# A minibinder against a DUF559 domain

Target, a DUF559 domain-containing protein from a Brevundimonas species: MTSSRTDRARALRQSSGSAEERVWSAVRGGRIDGHRFRRQHPVGSYFADFACDPLRLIIEIDGGVHRLDEVAARDLERQQALEALGWTVIRVTNDQVYEAPERLIEAVRLHAQRLHG

Starting minibinder, 93 residues: DLIEKFLKKFGDSKLLKEIKEVLKFLRKARKKGFSPKEIKRRARNAFDSLYLNFVLDDKDDKLSDKEIKEIEKFFRQLFRIFLRALLAEKKNQ

Folding the sequences together gives this model.
Amino acid sequence: MTSSRTDRARALRQSSGSAEERVWSAVRGGRIDGHRFRRQHPVGSYFADFACDPLRLIIEIDGGVHRLDEVAARDLERQQALEALGWTVIRVTNDQVYEAPERLIEAVRLHAQRLHG
Amino acid sequence: DLIEKFLKKFGDSKLLKEIKEVLKFLRKARKKGFSPKEIKRRARNAFDSLYLNFVLDDKDDKLSDKEIKEIEKFFRQLFRIFLRALLAEKKNQ
Repeated sequence: MTSSRTDRARALRQSSGSAEERVWSAVRGGRIDGHRFRRQHPVGSYFADFACDPLRLIIEIDGGVHRLDEVAARDLERQQALEALGWTVIRVTNDQVYEAPERLIEAVRLHAQRLHG
Repeated sequence: DLIEKFLKKFGDSKLLKEIKEVLKFLRKARKKGFSPKEIKRRARNAFDSLYLNFVLDDKDDKLSDKEIKEIEKFFRQLFRIFLRALLAEKKNQ
């Protein structure tokens, strides 16, 4: 039997919006080197979870819980559609956001460095 | 070759599958008649996405700055090689 603390941590990672709020806390207000992200940003026929237009960078929270071939194909189609519209797309899982949010921050910085030198 | 050398050091079997999907995506754009400029833009975005997700999704240890530079160089080389190959085809008329 898992401890109640472990059960709660797992539940928070799996709950709707938990990872979204953690990503928002990391990127809001230009916290990553002044780069300003918007939540639920419209791109074509999609709403990106987070987008920074000057970087042409989208952060998507990978739904993680559905790894069926049909779901994976739709995720790939979505990502490719966003890329076709001029965006670079990073995908984070709930576990990544919960356990190592600094990796997301590093990925944003790496992308920004490649654009500006 | 370049990919084999990279996989020996950084070991990620799913990377080949992801590269194949990017190439399929780019070949579709070529078949649809998109300009070389449009194909280049799609390639850049797709390979940049692969690079960032690879760094983000590294399985165990935090990558050193040197390792990140090696990975960045690898994806940049892939972009150049595959873009050149895609645009050098007879269908690139």

The site combined a target strand, T88 to V92, with helices on either side, one bearing L76, Q80, E83 and A84, the other R103, A107, L110, H111 and R114. The binder laid helix 3 along that strand, flanked by helix 2, helix 4 and a loop. Nothing here was measured: every structure and binding effect was a computational prediction.

Each mutant was made from the current lead, the best design up to that point, and compared with it. We began with the starting sequence, and all replacements were in the binder.

## Helix 3 against the target's A84 and I90

If R42→L were made, the prediction ran, binding would be severely compromised. The arginine had rested on target A84, and leucine touched both A84 and E83. Elsewhere, however, binder E21 lost a backbone hydrogen bond to target Q80, F25 left target A84, and N45 left target G86. The local gain may have unsettled the neighbours.

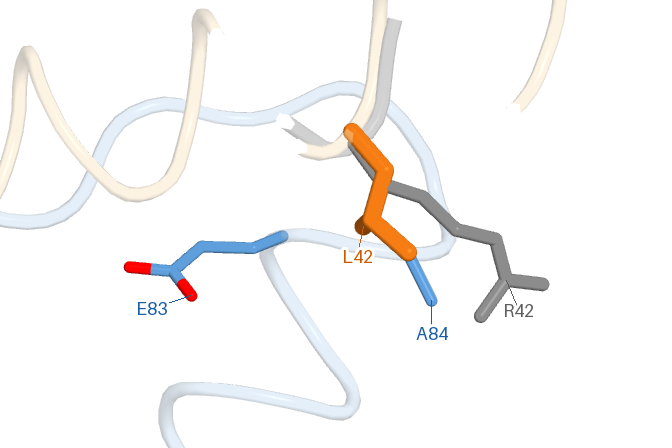
R42→L beside target E83 and A84, with the old side chain gray, the new one orange and target residues blue. Dashes in these pictures mark polar contacts in a single prediction; the text follows the consensus of the predictions, so the two can differ.

Following L52→R, predicted binding was sharply reduced. Leucine had sat against target I90 and H111, whereas the mutant could not be docked reliably. A long, charged side chain presumably suited this largely nonpolar spot poorly.

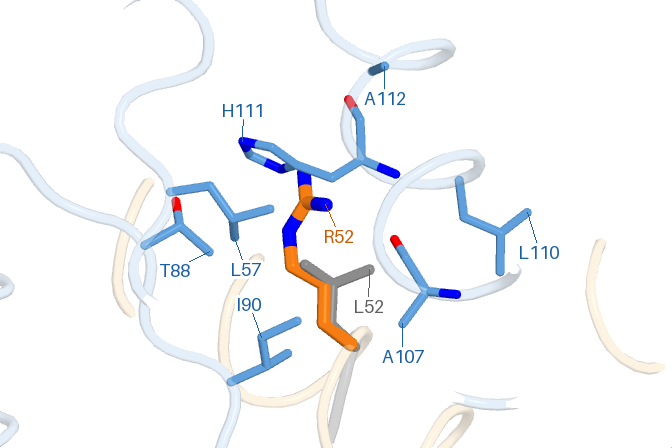
L52→R overlaid on the earlier design's pose, near target I90, A107, L110 and H111.

For L52→N, the verdict was a probable major impairment. Again no dependable complex emerged. Asparagine is close to leucine in size and uncharged, which suggested that polarity was itself a liability against target I90.

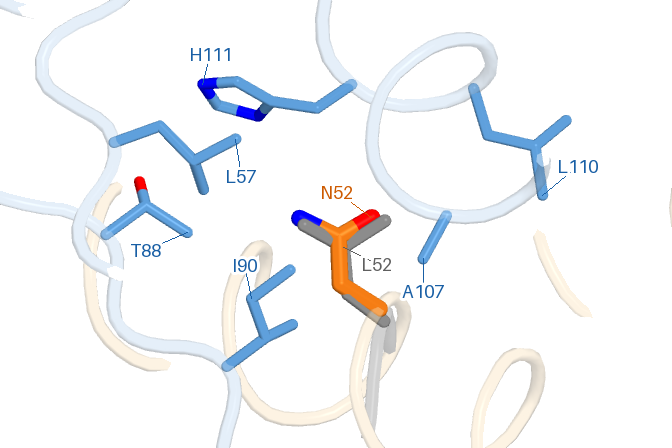
L52→N overlaid on the earlier design's pose, near target I90, A107, L110 and H111.

## The loop and the helices around it

With D58→N, the binder was expected to hold the target about as tightly as the current lead, which stayed in place. The aspartate had only grazed target R103. Asparagine formed a backbone hydrogen bond to it, as did binder V55, while binder D61 lost its own. The loop seemed to have traded one grip for another.

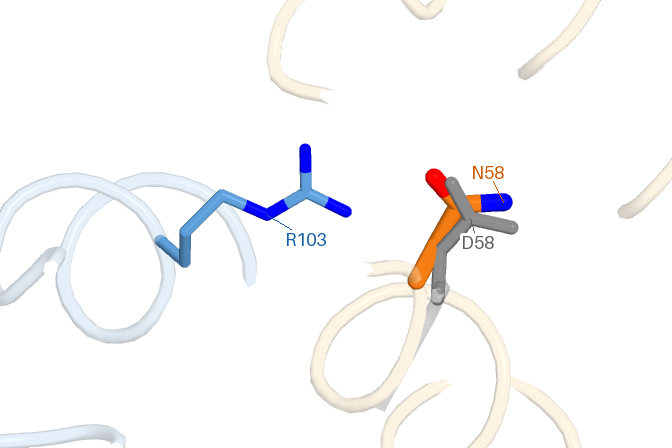
D58→N beside target R103.

Making F25→Q + D48→Y + D60→E + E72→Q would probably have weakened binding drastically. Binder F25 had covered target Q80 and A84, D48 and E72 had formed salt bridges with target R114, and D60 had brushed target R103. The mutant had no trustworthy placement. Removing R114's acidic partners was a plausible cause, inseparable here from losing the aromatic ring at 25.

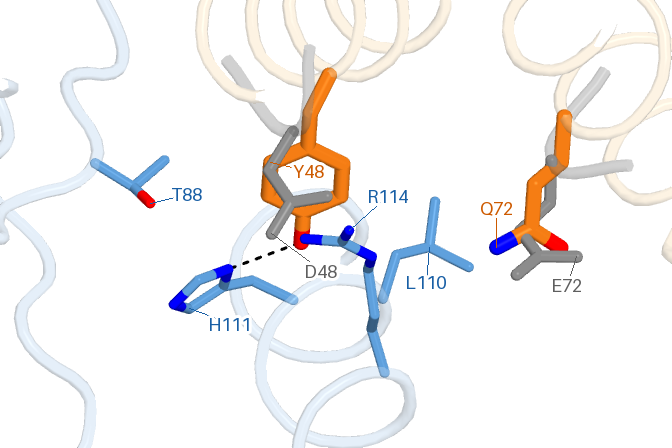
D48→Y and E72→Q near target L110, H111 and R114.

After A46→L + D57→N + D60→L + I68→H, modelled binding fell steeply. Binder I68 had leaned on target L110, while the other three had been marginal, A46 near target E83 and the aspartates near target R103. No convincing complex was found. A polar histidine against L110, or crowding at 46, might have been responsible.

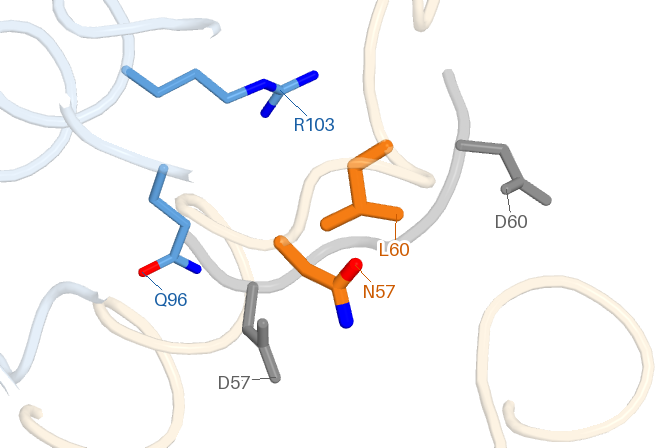
D57→N and D60→L near target Q96 and R103.

L52→I came out as a likely severe impairment. Isoleucine kept leucine's contacts with target I90 and H111 and added L110. But binder N53 slipped off I90, and the bonding around target R103 rearranged, with binder D61 exchanging a backbone hydrogen bond for a salt bridge. Hydrophobicity alone was apparently insufficient: isoleucine branches nearer the backbone, and that shape may have disturbed the fit.

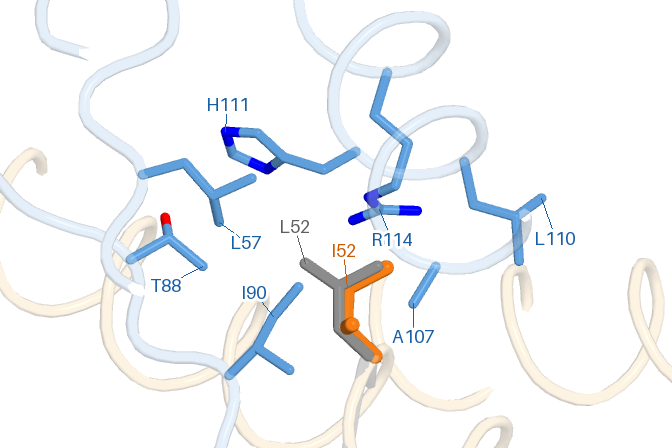
L52→I among target I90, L110 and H111.

Carrying F25→V + Y51→A + L56→P + D57→R, the binder was predicted to bind far less tightly. Its position on the target became uncertain. The replacements altered the residues lying on target Q80 and A84 (F25), R114 (Y51) and R103 (L56), and put a positive charge near R103. Proline could also have distorted the end of helix 3, so there were several suspects.

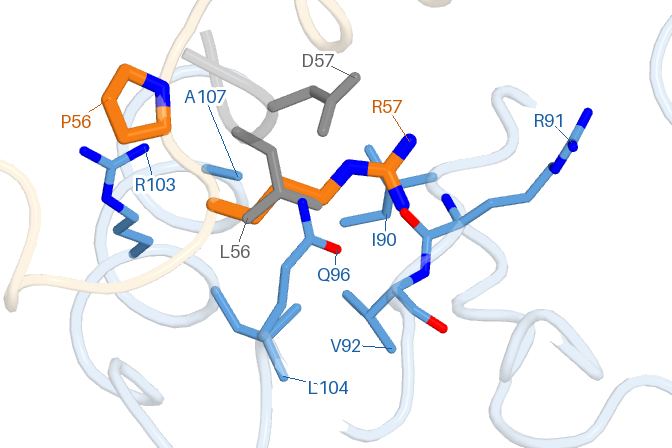
L56→P and D57→R overlaid on the earlier design's pose, near target I90, V92, Q96 and R103.

Were R42→W + A46→L + L56→V + D58→L introduced, binding would probably suffer badly. Binder R42 and A46 had faced target A84 and E83, while L56 and D58 had faced target R103. The model offered no secure arrangement afterwards. Added bulk at one end of helix 3 and shorter reach at the other might both have hurt.

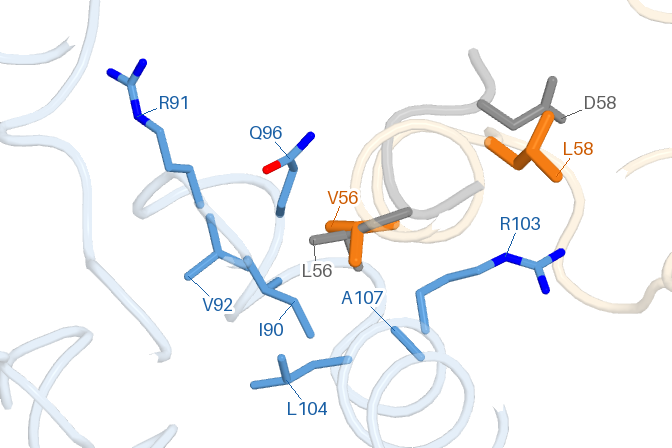
L56→V and D58→L near target I90, V92, Q96 and R103.

## The target's G86 loop and the binder's flanks

Following N45→H, computed binding was enhanced, and this mutant became the current lead. Asparagine had touched target E83, G86 and W87 and hydrogen-bonded to the backbone of E83. Histidine kept that packing but bonded instead to the G86 backbone and to T88. The larger ring seemed to fit this turn into the strand better, even though binder D61 lost its backbone bond to target R103.

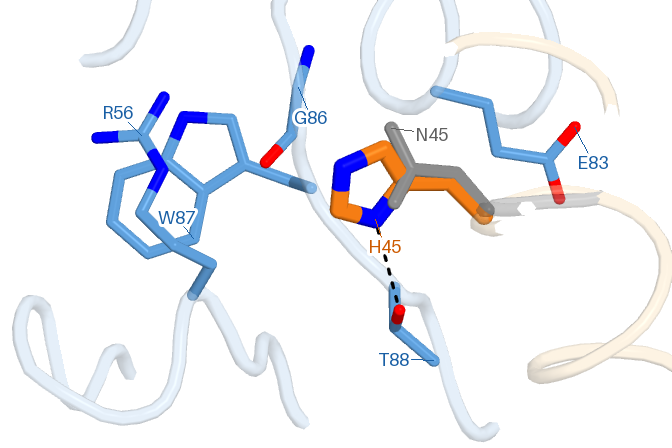
N45→H beside target E83, G86, W87 and T88.

I71→A was a probable wash, and was not kept. Neither side chain at this helix 4 position made lasting contact with the target. Binder K62 settled against target R103, without evident benefit.

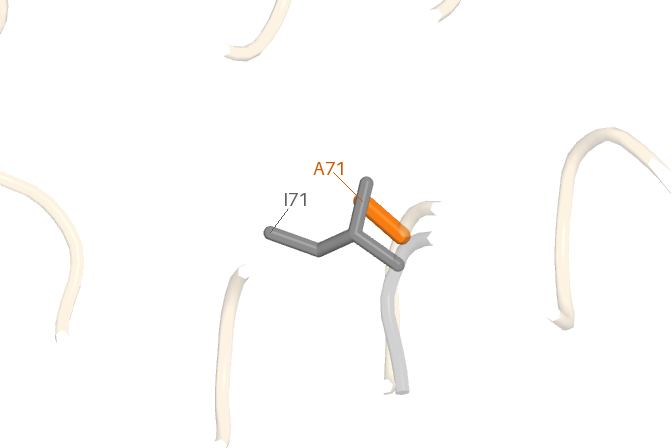
I71→A, with no target residue close enough to draw.

With L78→I, predicted binding again roughly matched the current lead, which was retained. This position also lay off the interface before and after. Binder R44 came near target R114, a meeting of like charges that carried no apparent cost.

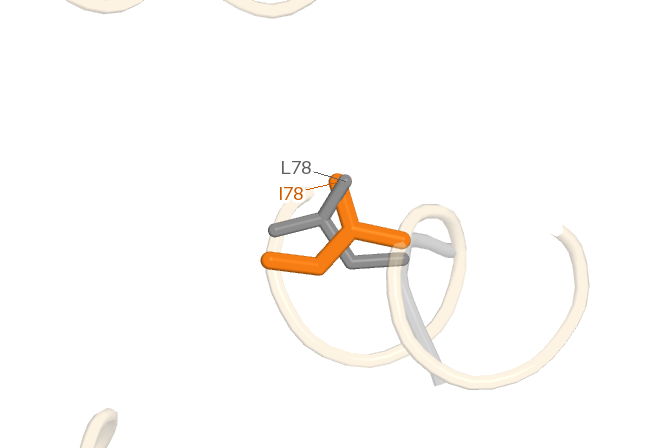
L78→I, with no target residue near enough to be shown.

If E18→R + E21→N + R42→T + H45→I were made, binding would probably be improved, and all four went forward into the current lead. Binder position 18 stayed clear of the target, N21 touched target L76 as glutamate had, and T42 only skimmed target E83 and A84. I45 packed on target E83 and G86, giving up histidine's hydrogen bonds and its contact with W87. These contacts did not explain the gain, and no single replacement could claim it. They did show that R42 and the hydrogen bonds at 45 were dispensable in this combination.

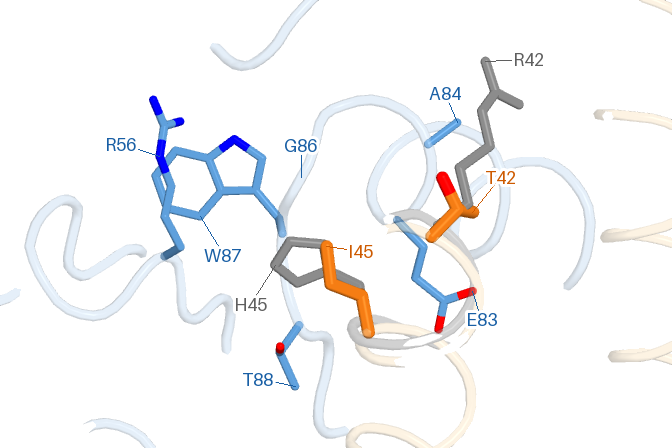
H45→I and R42→T near target E83, A84, G86 and W87.

## Helix 2 and the strand-facing side of helix 3

After F25→M + T42→V + K59→R + D61→G, predicted binding was reduced. In the current lead, binder F25 spanned target Q80, E83 and A84, whereas methionine reached only Q80. V42 picked up A84, R59 lost lysine's faint contact with target R103, and position 61 remained marginal. The smaller footprint at 25 was a reasonable suspect, though not isolated.

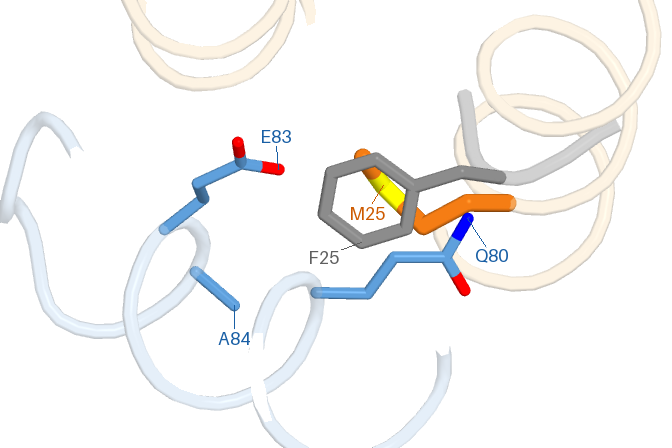
F25→M beside target Q80, E83 and A84.

F25→I + S49→G + L56→I + K62→Q amounted to a probable heavy loss. Binder I25 shifted to target L76, Q79 and Q80. Glycine removed serine's hydrogen bonds to target E83 and the V89 backbone, and binder N53 lost its bond to V89 too. L56, which in the current lead touched target I90, V92, R103 and A107, gave way to an isoleucine that swapped R103 for L104 and lacked leucine's backbone bond to Q96. Binder Q62 drifted clear. New packing elsewhere apparently could not offset these losses.

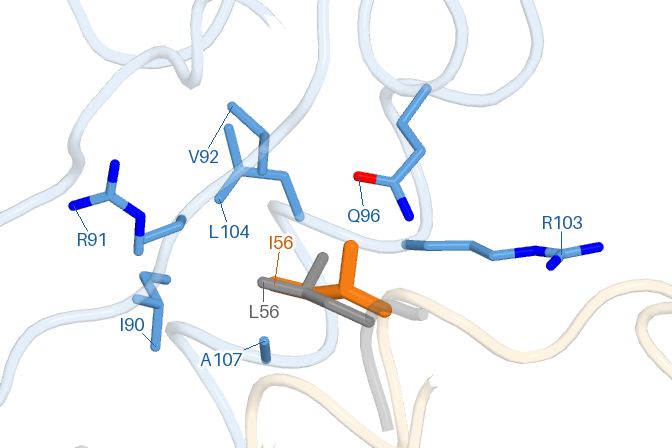
L56→I among target I90, V92, R103, L104 and A107.

Given F25→A + Y51→F + K59→T + E67→D, the binder was expected to bind much less tightly. Alanine retained only target Q80. Yet binder F51 added target L110 to its R114 contact, T59 reached target Q96 and A100, and D61 gained a salt bridge to target R103, while position 67 stayed off the interface. Extra contacts were no guarantee of a better prediction.

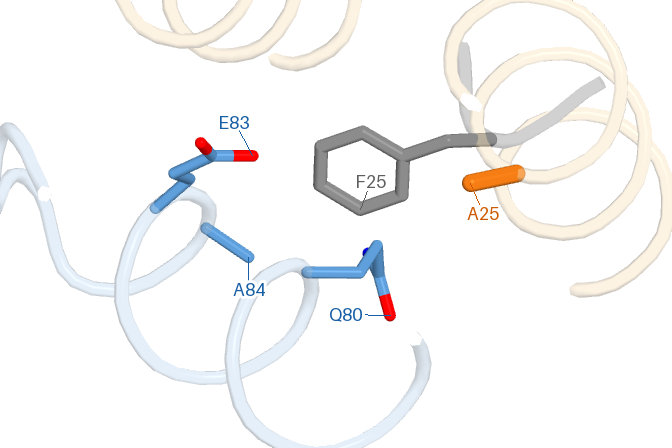
F25→A beside target Q80, E83 and A84.

Introducing F25→S + Y51→E + N53→M + E72→D would probably have compromised binding severely. Serine, too, reached only target Q80. Binder N53 had hydrogen-bonded to the backbone of target V89 and R91, which methionine's side chain could not do, and it merely rested on R91. E51 gained a salt bridge to target R114, but the shorter D72 lost one. Leaving the strand's backbone without its partner plausibly contributed.

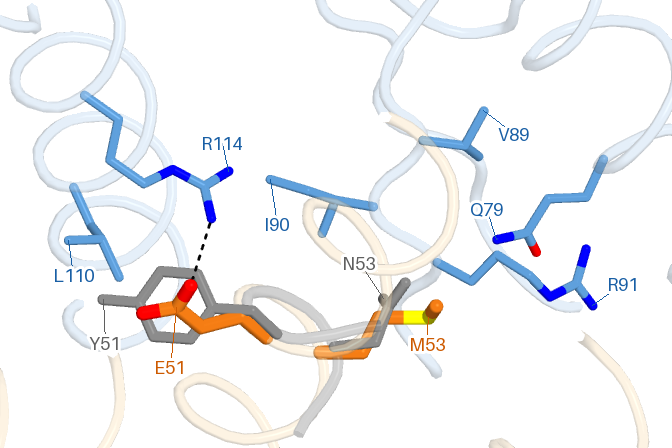
N53→M and Y51→E near target V89, R91, L110 and R114.

Following F25→A alone, modelled binding was reduced. Alanine kept target Q80 but lost E83 and A84. Farther away, binder L52 left target A107, N53 left target I90, and L56 lost its backbone bond to target Q96, so the ring seemed to help seat the whole binder. The drop was milder than in the earlier mutant containing F25→A, implying that its other replacements had added to the damage.

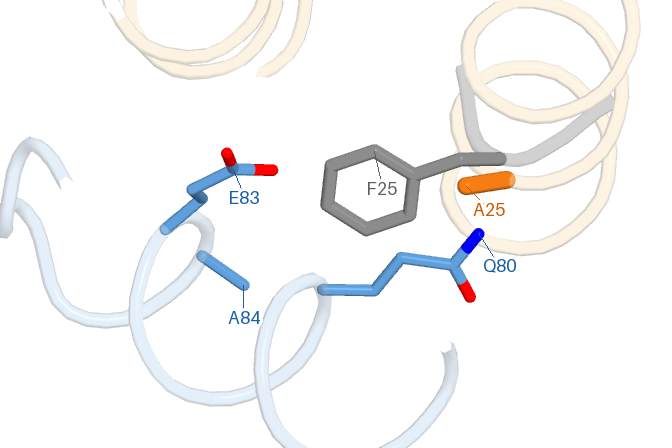
The single replacement F25→A near target Q80, E83 and A84.

For L52→Q, the forecast was a major impairment. Leucine had nestled against target I90, A107 and H111, and glutamine left no credible docked structure. As with arginine and asparagine, a polar group seemed unwelcome there.

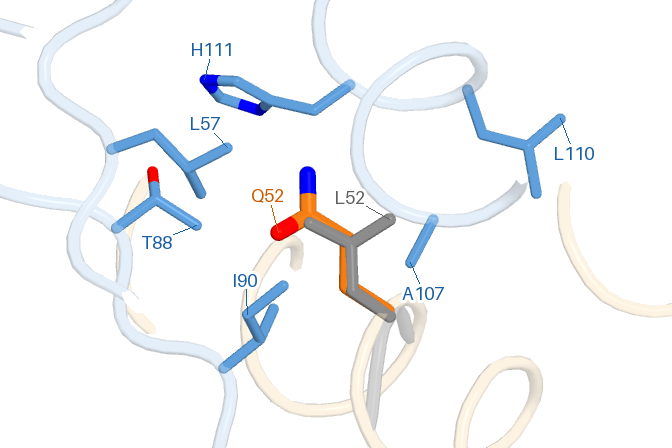
L52→Q overlaid on the earlier design's pose, near target I90, A107, L110 and H111.

## The interface as a whole

The best design differed from the start by E18→R + E21→N + R42→T + N45→I, position 45 having passed through histidine. It was predicted to bind better than the starting design, with a confidently modelled interface.

Final sequence: DLIEKFLKKFGDSKLLKRIKNVLKFLRKARKKGFSPKEIKRTARIAFDSLYLNFVLDDKDDKLSDKEIKEIEKFFRQLFRIFLRALLAEKKNQ

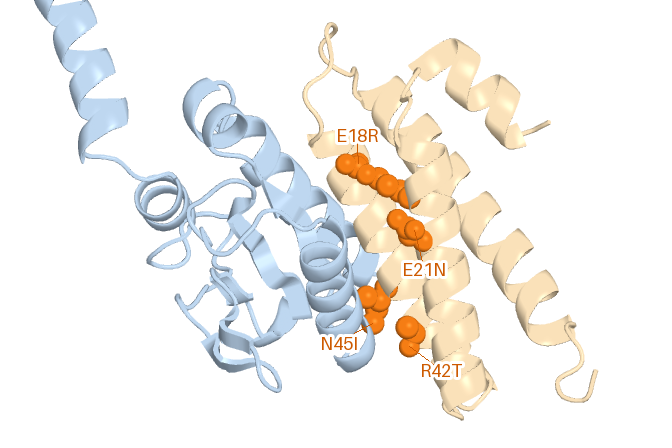
The final complex, with the target pale blue, the binder pale orange and side chains that differ from the start as orange spheres.

So what did this target want? The predictions favored leucine at binder position 52, against target I90, A107 and H111, where polar residues and even isoleucine fared very poorly. They favored phenylalanine at 25, spread across target Q80, E83 and A84. At 45, histidine beat asparagine, and isoleucine served in the best combination. That combination had threonine at 42, where leucine alone had been costly.

The other preferences were less certain, resting on combined replacements. The predictions favored keeping binder S49 and N53 as hydrogen-bond partners for the target's strand, L56 and I68 as nonpolar packing against target V92 and L110 respectively, and acidic D48 and E72 with aromatic Y51 around target R114. Single replacements at 58, 71 and 78 made little difference. What the predictions argued against was changing L52, shrinking F25, or stripping the strand and R114 of their polar partners, even in exchange for new contacts elsewhere.